The target is a polyketide cyclase from Devosia.

Target sequence: MTTDDTVRIEDTLAWRFAGEGRLDPSAPVAASGHIEIARAPEVVWRLLHDVTNWPDIRADVQDVVVLDGGAFTWSAGPIPVRSRFVLTEPGCTLTWCTLAAGLEAVHVYHFEAVGSGTRLDAAESMSGPLAGPAISSAQLQSQIASWLEGIKALAETR

Starting nanobody, numbered sequentially along the chain: DVQLVESGGGLVQPGGSLRLSCAASGFTSSIKLLGWFRQAPGKEREFIGAISLSDGSTFYAVSVKGRFTISRDNSKNTLYLQMNSLRPEDTAVYYCAAIIGATGRSLPSYYWGQGTLVTVSS

All structures and effects on binding described here are computed predictions, not laboratory measurements.

The first candidate, L33V+S106E, scores far below the starting design. At the start, the binder's L33 in CDR1 rests against target P133 and A134, and its S106 in CDR3 has a backbone hydrogen bond to target Q143. The replacements shorten one side chain and give the other a negative charge. The candidate cannot be placed reliably on the target, so there are no new contacts to read, and neither change can be blamed separately.

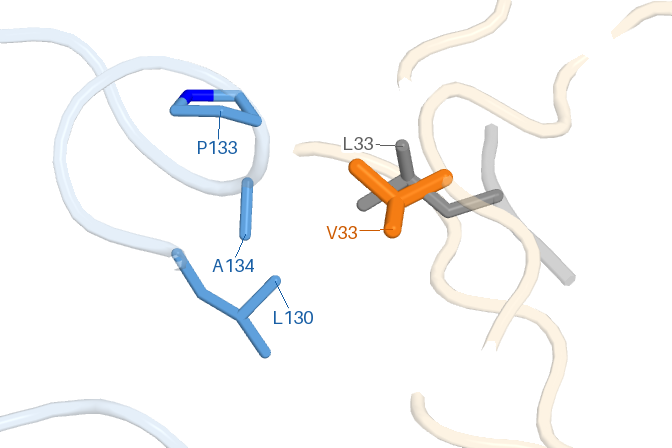
Binder L33V beside target L130, P133 and A134, with the old side chain in gray, the new one in orange and target residues in blue. These views use one predicted model apiece and draw its polar contacts as dashes; the text goes by what most predictions agree on, which may be fewer bonds.

F59L+Y110L is strongly disfavored by the calculation. In the working design, F59 in CDR2 lies against target P133, while Y110 in CDR3 meets target I79 and A101 and hydrogen bonds to the latter's backbone. No dependable binding geometry emerges with the two leucines. They preserve the nonpolar character but lack the broad face of a ring, which may matter at one or both positions.

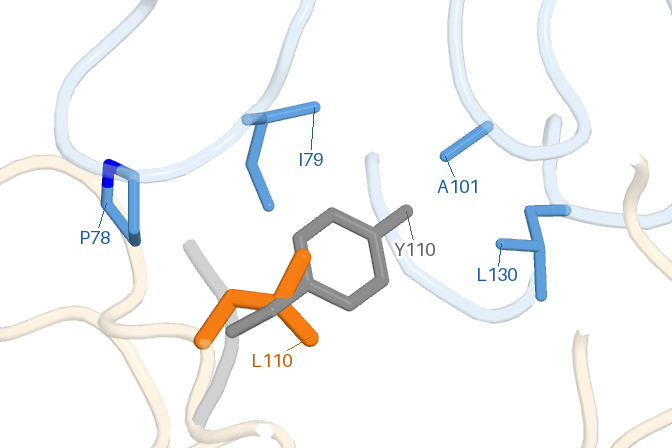
Binder Y110L, overlaid on the earlier design's pose, near target P78, I79, A101 and L130.

With L107E, predicted binding is reduced. The binder's L107, in CDR3, sits among target A76, V81 and A100, all nonpolar. The glutamate version has no trustworthy placement, so the explanation is an inference from the old contacts: burying a carboxylate here would strip away its water without supplying a positive partner. L107 stays.

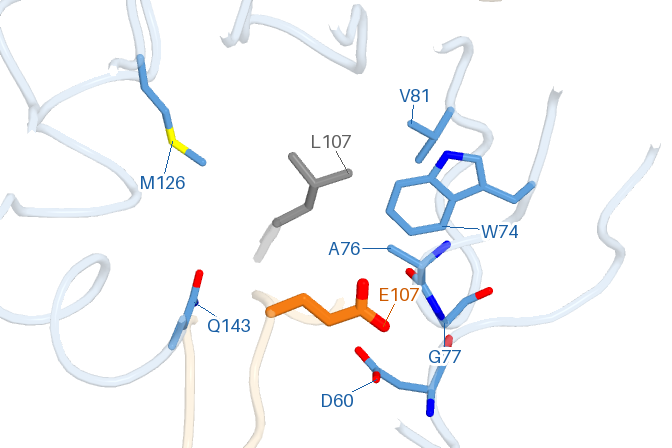
Binder L107E, overlaid on the earlier design's pose, with target D60, W74, A76 and V81 among its neighbors.

The L33Y candidate is a much poorer predicted binder. Leucine fits against target P133 and A134, whereas tyrosine leaves the arrangement of the complex uncertain. A rigid ring tipped with a hydroxyl is plausibly too bulky or too polar for this spot on the target loop. The starting sequence remains the working design.

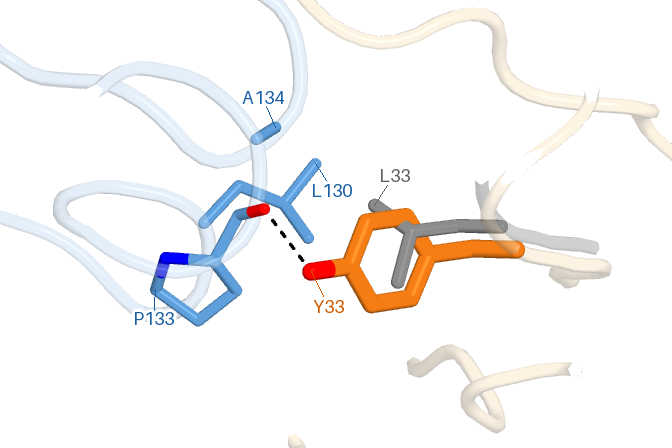
Binder L33Y next to target L130, P133 and A134.

F59Y, in CDR2, scores above the working design. The ring contacts target P133 both before and after, and the added hydroxyl has no evident hydrogen bond partner on the target. Elsewhere, binder R105 loses its backbone hydrogen bond to target Q143, and binder L107 loses contact with target A100. The contacts therefore do not explain the gain. F59Y is carried forward.

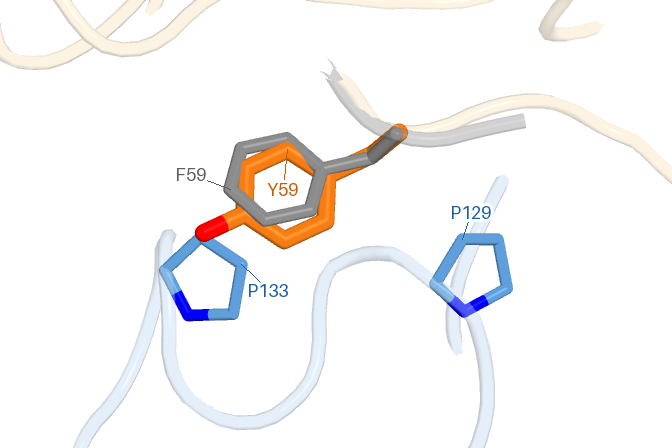
Binder F59Y alongside target P129 and P133.

For L33A+T103V, predicted binding is sharply reduced. Alanine removes most of the side chain that meets target P133 and A134. In CDR3, valine replaces a threonine that has a backbone hydrogen bond to target Q143. The modelled complex is too uncertain to show what becomes of these contacts. Lost packing at binder position 33 is a reasonable suspect, although T103V may contribute.

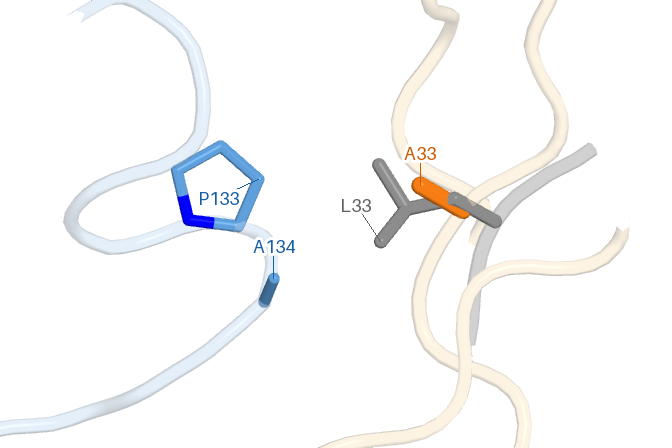
Binder L33A facing target P133 and A134.

G101E+S106I+Y110F, all in CDR3, is favored by the calculation. Binder G101 only grazes target A134, while E101 lies against both A134 and Q139 and hydrogen bonds to the glutamine. At binder position 106, a backbone hydrogen bond to target Q143 gives way to isoleucine packing against target R58, D60 and W74. Binder Y110, which by now contacts only target I79, becomes a phenylalanine that also reaches target A101 and L130.

The neighboring hydrogen bonds shift too. Binder T103 gains one to target Q139 as binder A102 loses its own, and binder G104 and R105 gain backbone bonds to target R58 and Q143, respectively. The loop appears to fill its site more completely, though no single replacement can be credited. All three enter the working design.

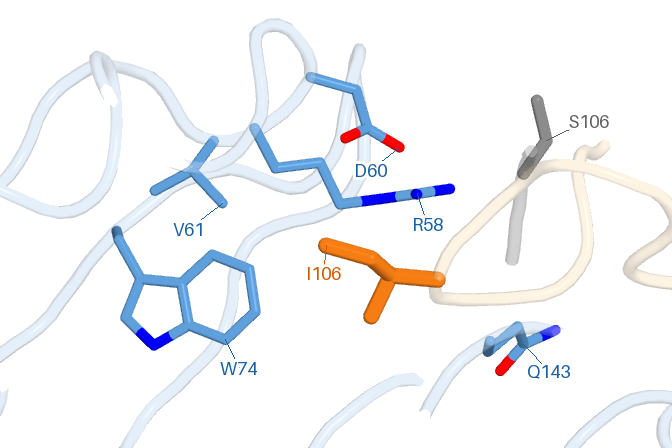
Binder S106I, with the old binder overlaid on the new pose, near target R58, D60, V61, W74 and Q143.

T103G leaves predicted binding essentially unchanged. The binder's threonine hydrogen bonds to target Q139, and the glycine instead makes a backbone hydrogen bond to target Q143. Farther away, binder K43 gains a salt bridge with target D4, and binder E44 and W112 pick up target P80 and I79, respectively. These added contacts bring no net advantage, and the replacement is not adopted.

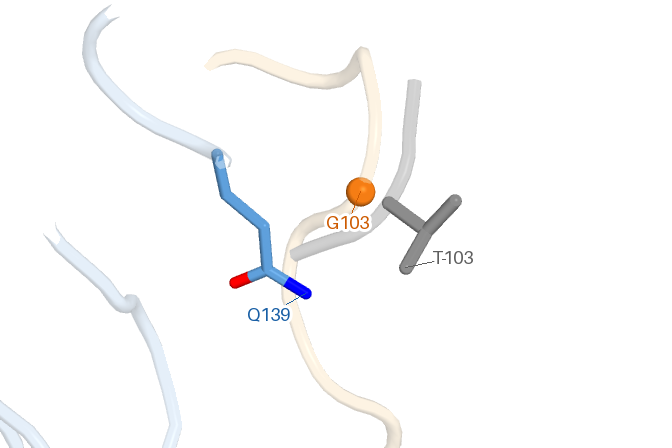
Binder T103G beside target Q139.

L33F gives a poorer predicted binder. Phenylalanine touches target P133 and A134 just as leucine does, but binder E101 loses its hydrogen bond to target Q139. The larger ring may alter how the neighboring CDR3 sits. Since tyrosine is also disfavored here, the trouble seems to involve size or shape and not only a hydroxyl. The working design keeps L33.

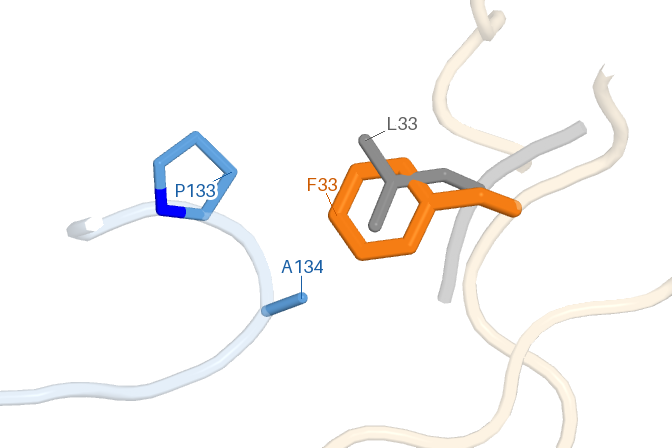
Binder L33F against target P133 and A134.

With T103G+S109L, predicted binding is improved. Binder position 103 gives up its hydrogen bond to target Q139 and now only brushes Q139 and Q143. Position 109, also in CDR3, has no consistent target contact as either serine or leucine, while binder I106 extends its packing to target A76. Because T103G alone is neutral on the same background, the gain points to S109L, by itself or together with the glycine. An effect on loop shape is possible, but the contacts do not establish one. Both replacements are carried forward.

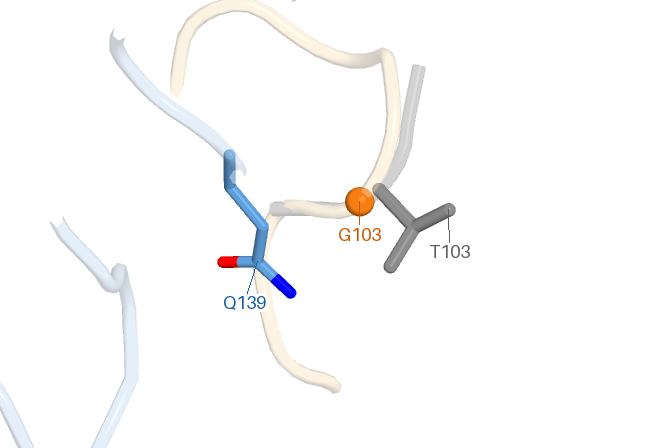
The T103G replacement in the binder, shown with target Q139.

E101I+G103S scores far below the working design. Binder I101 contacts target A134 and Q139 but cannot reproduce the glutamate's hydrogen bond to Q139, and binder S103 finds no lasting partner. Binder A102 loses both its backbone-to-backbone hydrogen bond with target A134 and its contact with target I135. New interactions, from binder I99 to target L130 and from binder I106 to target D60, do not compensate. This stretch of CDR3 seems to lose its anchoring, through either replacement or both.

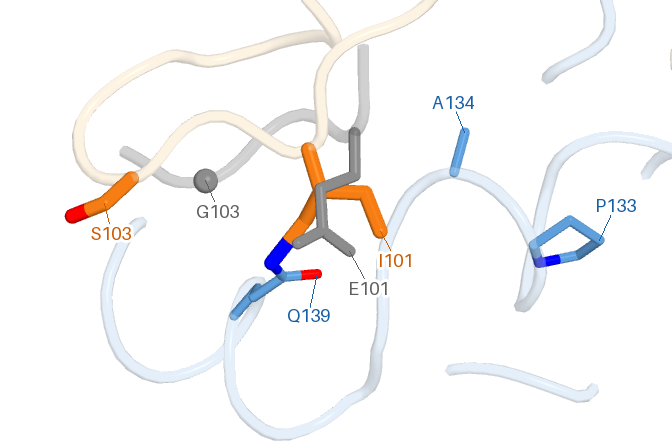
Binder E101I+G103S near target P133, A134 and Q139.

The calculation strongly disfavors A50D+Y59F+E101D. Binder position 50, in CDR2, makes only glancing contact with target L130 as either alanine or aspartate. Binder Y59 spans target P129 and P133, whereas F59 retains only P129. Binder D101 preserves the contact with target A134 and the hydrogen bond to Q139, and the binder's framework F47 loses target G102. These modest changes do not fully explain so large a drop. A charge beside the nonpolar target L130 is one plausible cost, but it is not tested alone.

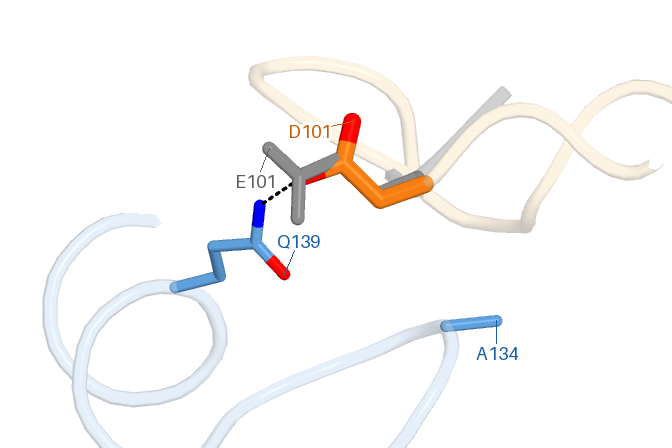
Binder E101D with target A134 and Q139.

G104D scores about level with the working design. This CDR3 position keeps its backbone hydrogen bond to target R58, and the aspartate adds a hydrogen bond to target S142. Binder W112 also comes into contact with target I79. The new bond may merely repay the cost of drawing a carboxylate out of water. G104 is retained.

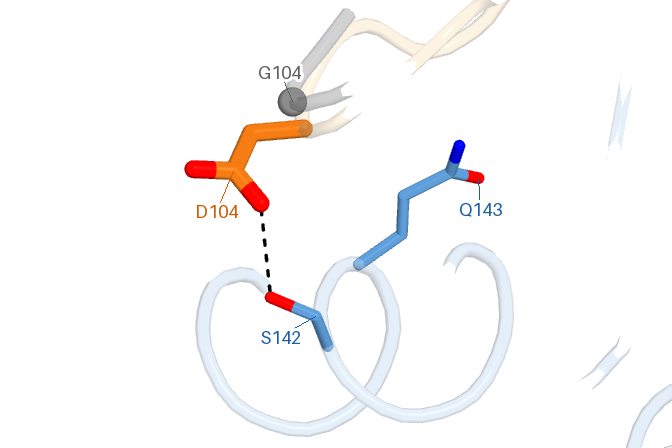
Binder G104D close to target S142 and Q143.

L33V, now on its own, yields a much poorer predicted binder. Leucine reaches target P133 and A134, while the shorter valine reaches only P133, and binder E101 also loses its packing against A134. The binder gains contacts from I99 to target L130 and from P108 to target I135, plus a backbone hydrogen bond between I106 and target D60, without making up the difference. Taken with the aromatic replacements, this suggests that position 33 needs leucine's reach without extra bulk.

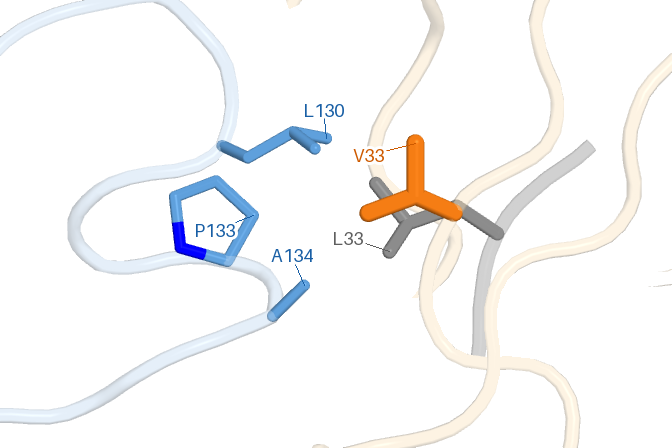
The binder's L33V replacement, shown with target L130, P133 and A134.

For A50Y+Y59L+I106R, predicted binding is reduced. Binder Y50 settles against target L130 and P133, where alanine only skims L130, but L59 gives up the tyrosine's hold on target P129 and P133 and scarcely reaches P129. Binder R106 keeps target W74 and forms a salt bridge with target E124, while losing R58, D60 and A76. Elsewhere, binder E44 and I99 gain target T6 and L130, respectively, but binder L33 loses target A134 and binder F47 loses target G102 and L130. The new interactions appear to cost too much established packing, though the three effects cannot be separated.

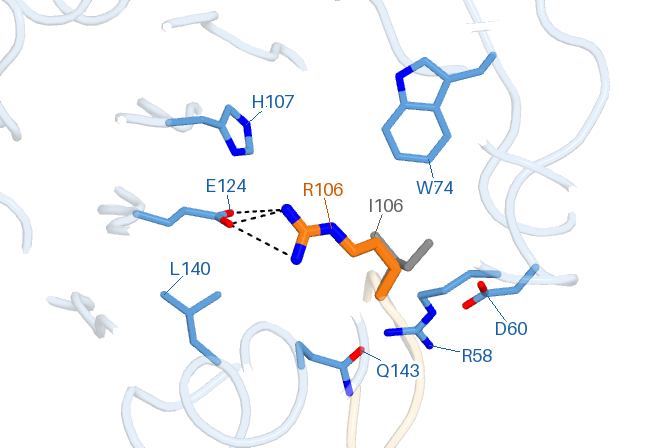
Binder I106R among target residues including R58, D60, W74 and E124.

The best design overall carries F59Y+G101E+T103G+S106I+S109L+Y110F. It is a far better predicted binder than the starting nanobody, and its interface is modelled with moderate confidence.

Final sequence: DVQLVESGGGLVQPGGSLRLSCAASGFTSSIKLLGWFRQAPGKEREFIGAISLSDGSTYYAVSVKGRFTISRDNSKNTLYLQMNSLRPEDTAVYYCAAIIEAGGRILPLFYWGQGTLVTVSS

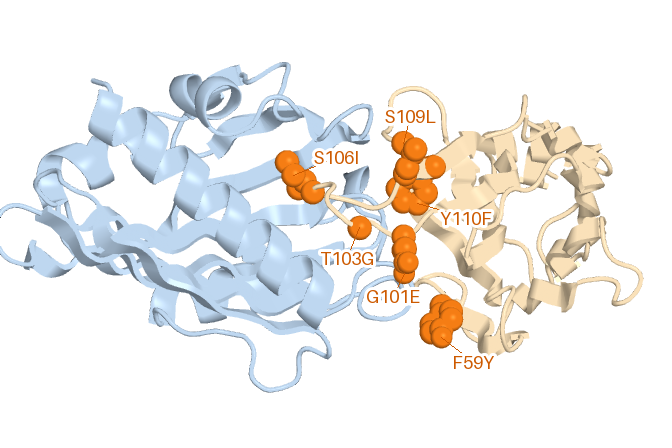
The whole final complex, with the target in pale blue, the binder in pale orange and side chains that differ from the start as orange spheres.

Against this target, the predictions favor closely fitted nonpolar packing supported by a few hydrogen bonds. The target loop from P129 to I135 is held by binder L33, F47, Y59, A102 and P108. Leucine is preferred at position 33 over every alternative tried, tyrosine is preferred at 59, and A102 pairs its backbone with target A134. In CDR3, the favored combination puts isoleucine at 106 against target W74 and A76, leucine at 107 among target A76, I79 and A100, and an aromatic ring at 110 between target I79, A101 and L130. It also includes G103 with L109, although neither has a firm target contact.

The favored polar contacts run from a hydrogen bond acceptor such as glutamate at binder 101 to target Q139, and from the CDR3 backbone to target R58 and Q143. The binder's framework K43, E44 and S63 meet target D5, R82 and T2, respectively, but their importance is untested. The predictions argue against shorter or aromatic side chains at binder 33 and a negative charge at 107. Less directly, since the evidence comes from combined replacements, they also argue against removing the rings at 59 and 110, disturbing the A102 backbone pairing, or trading broad packing for a new salt bridge.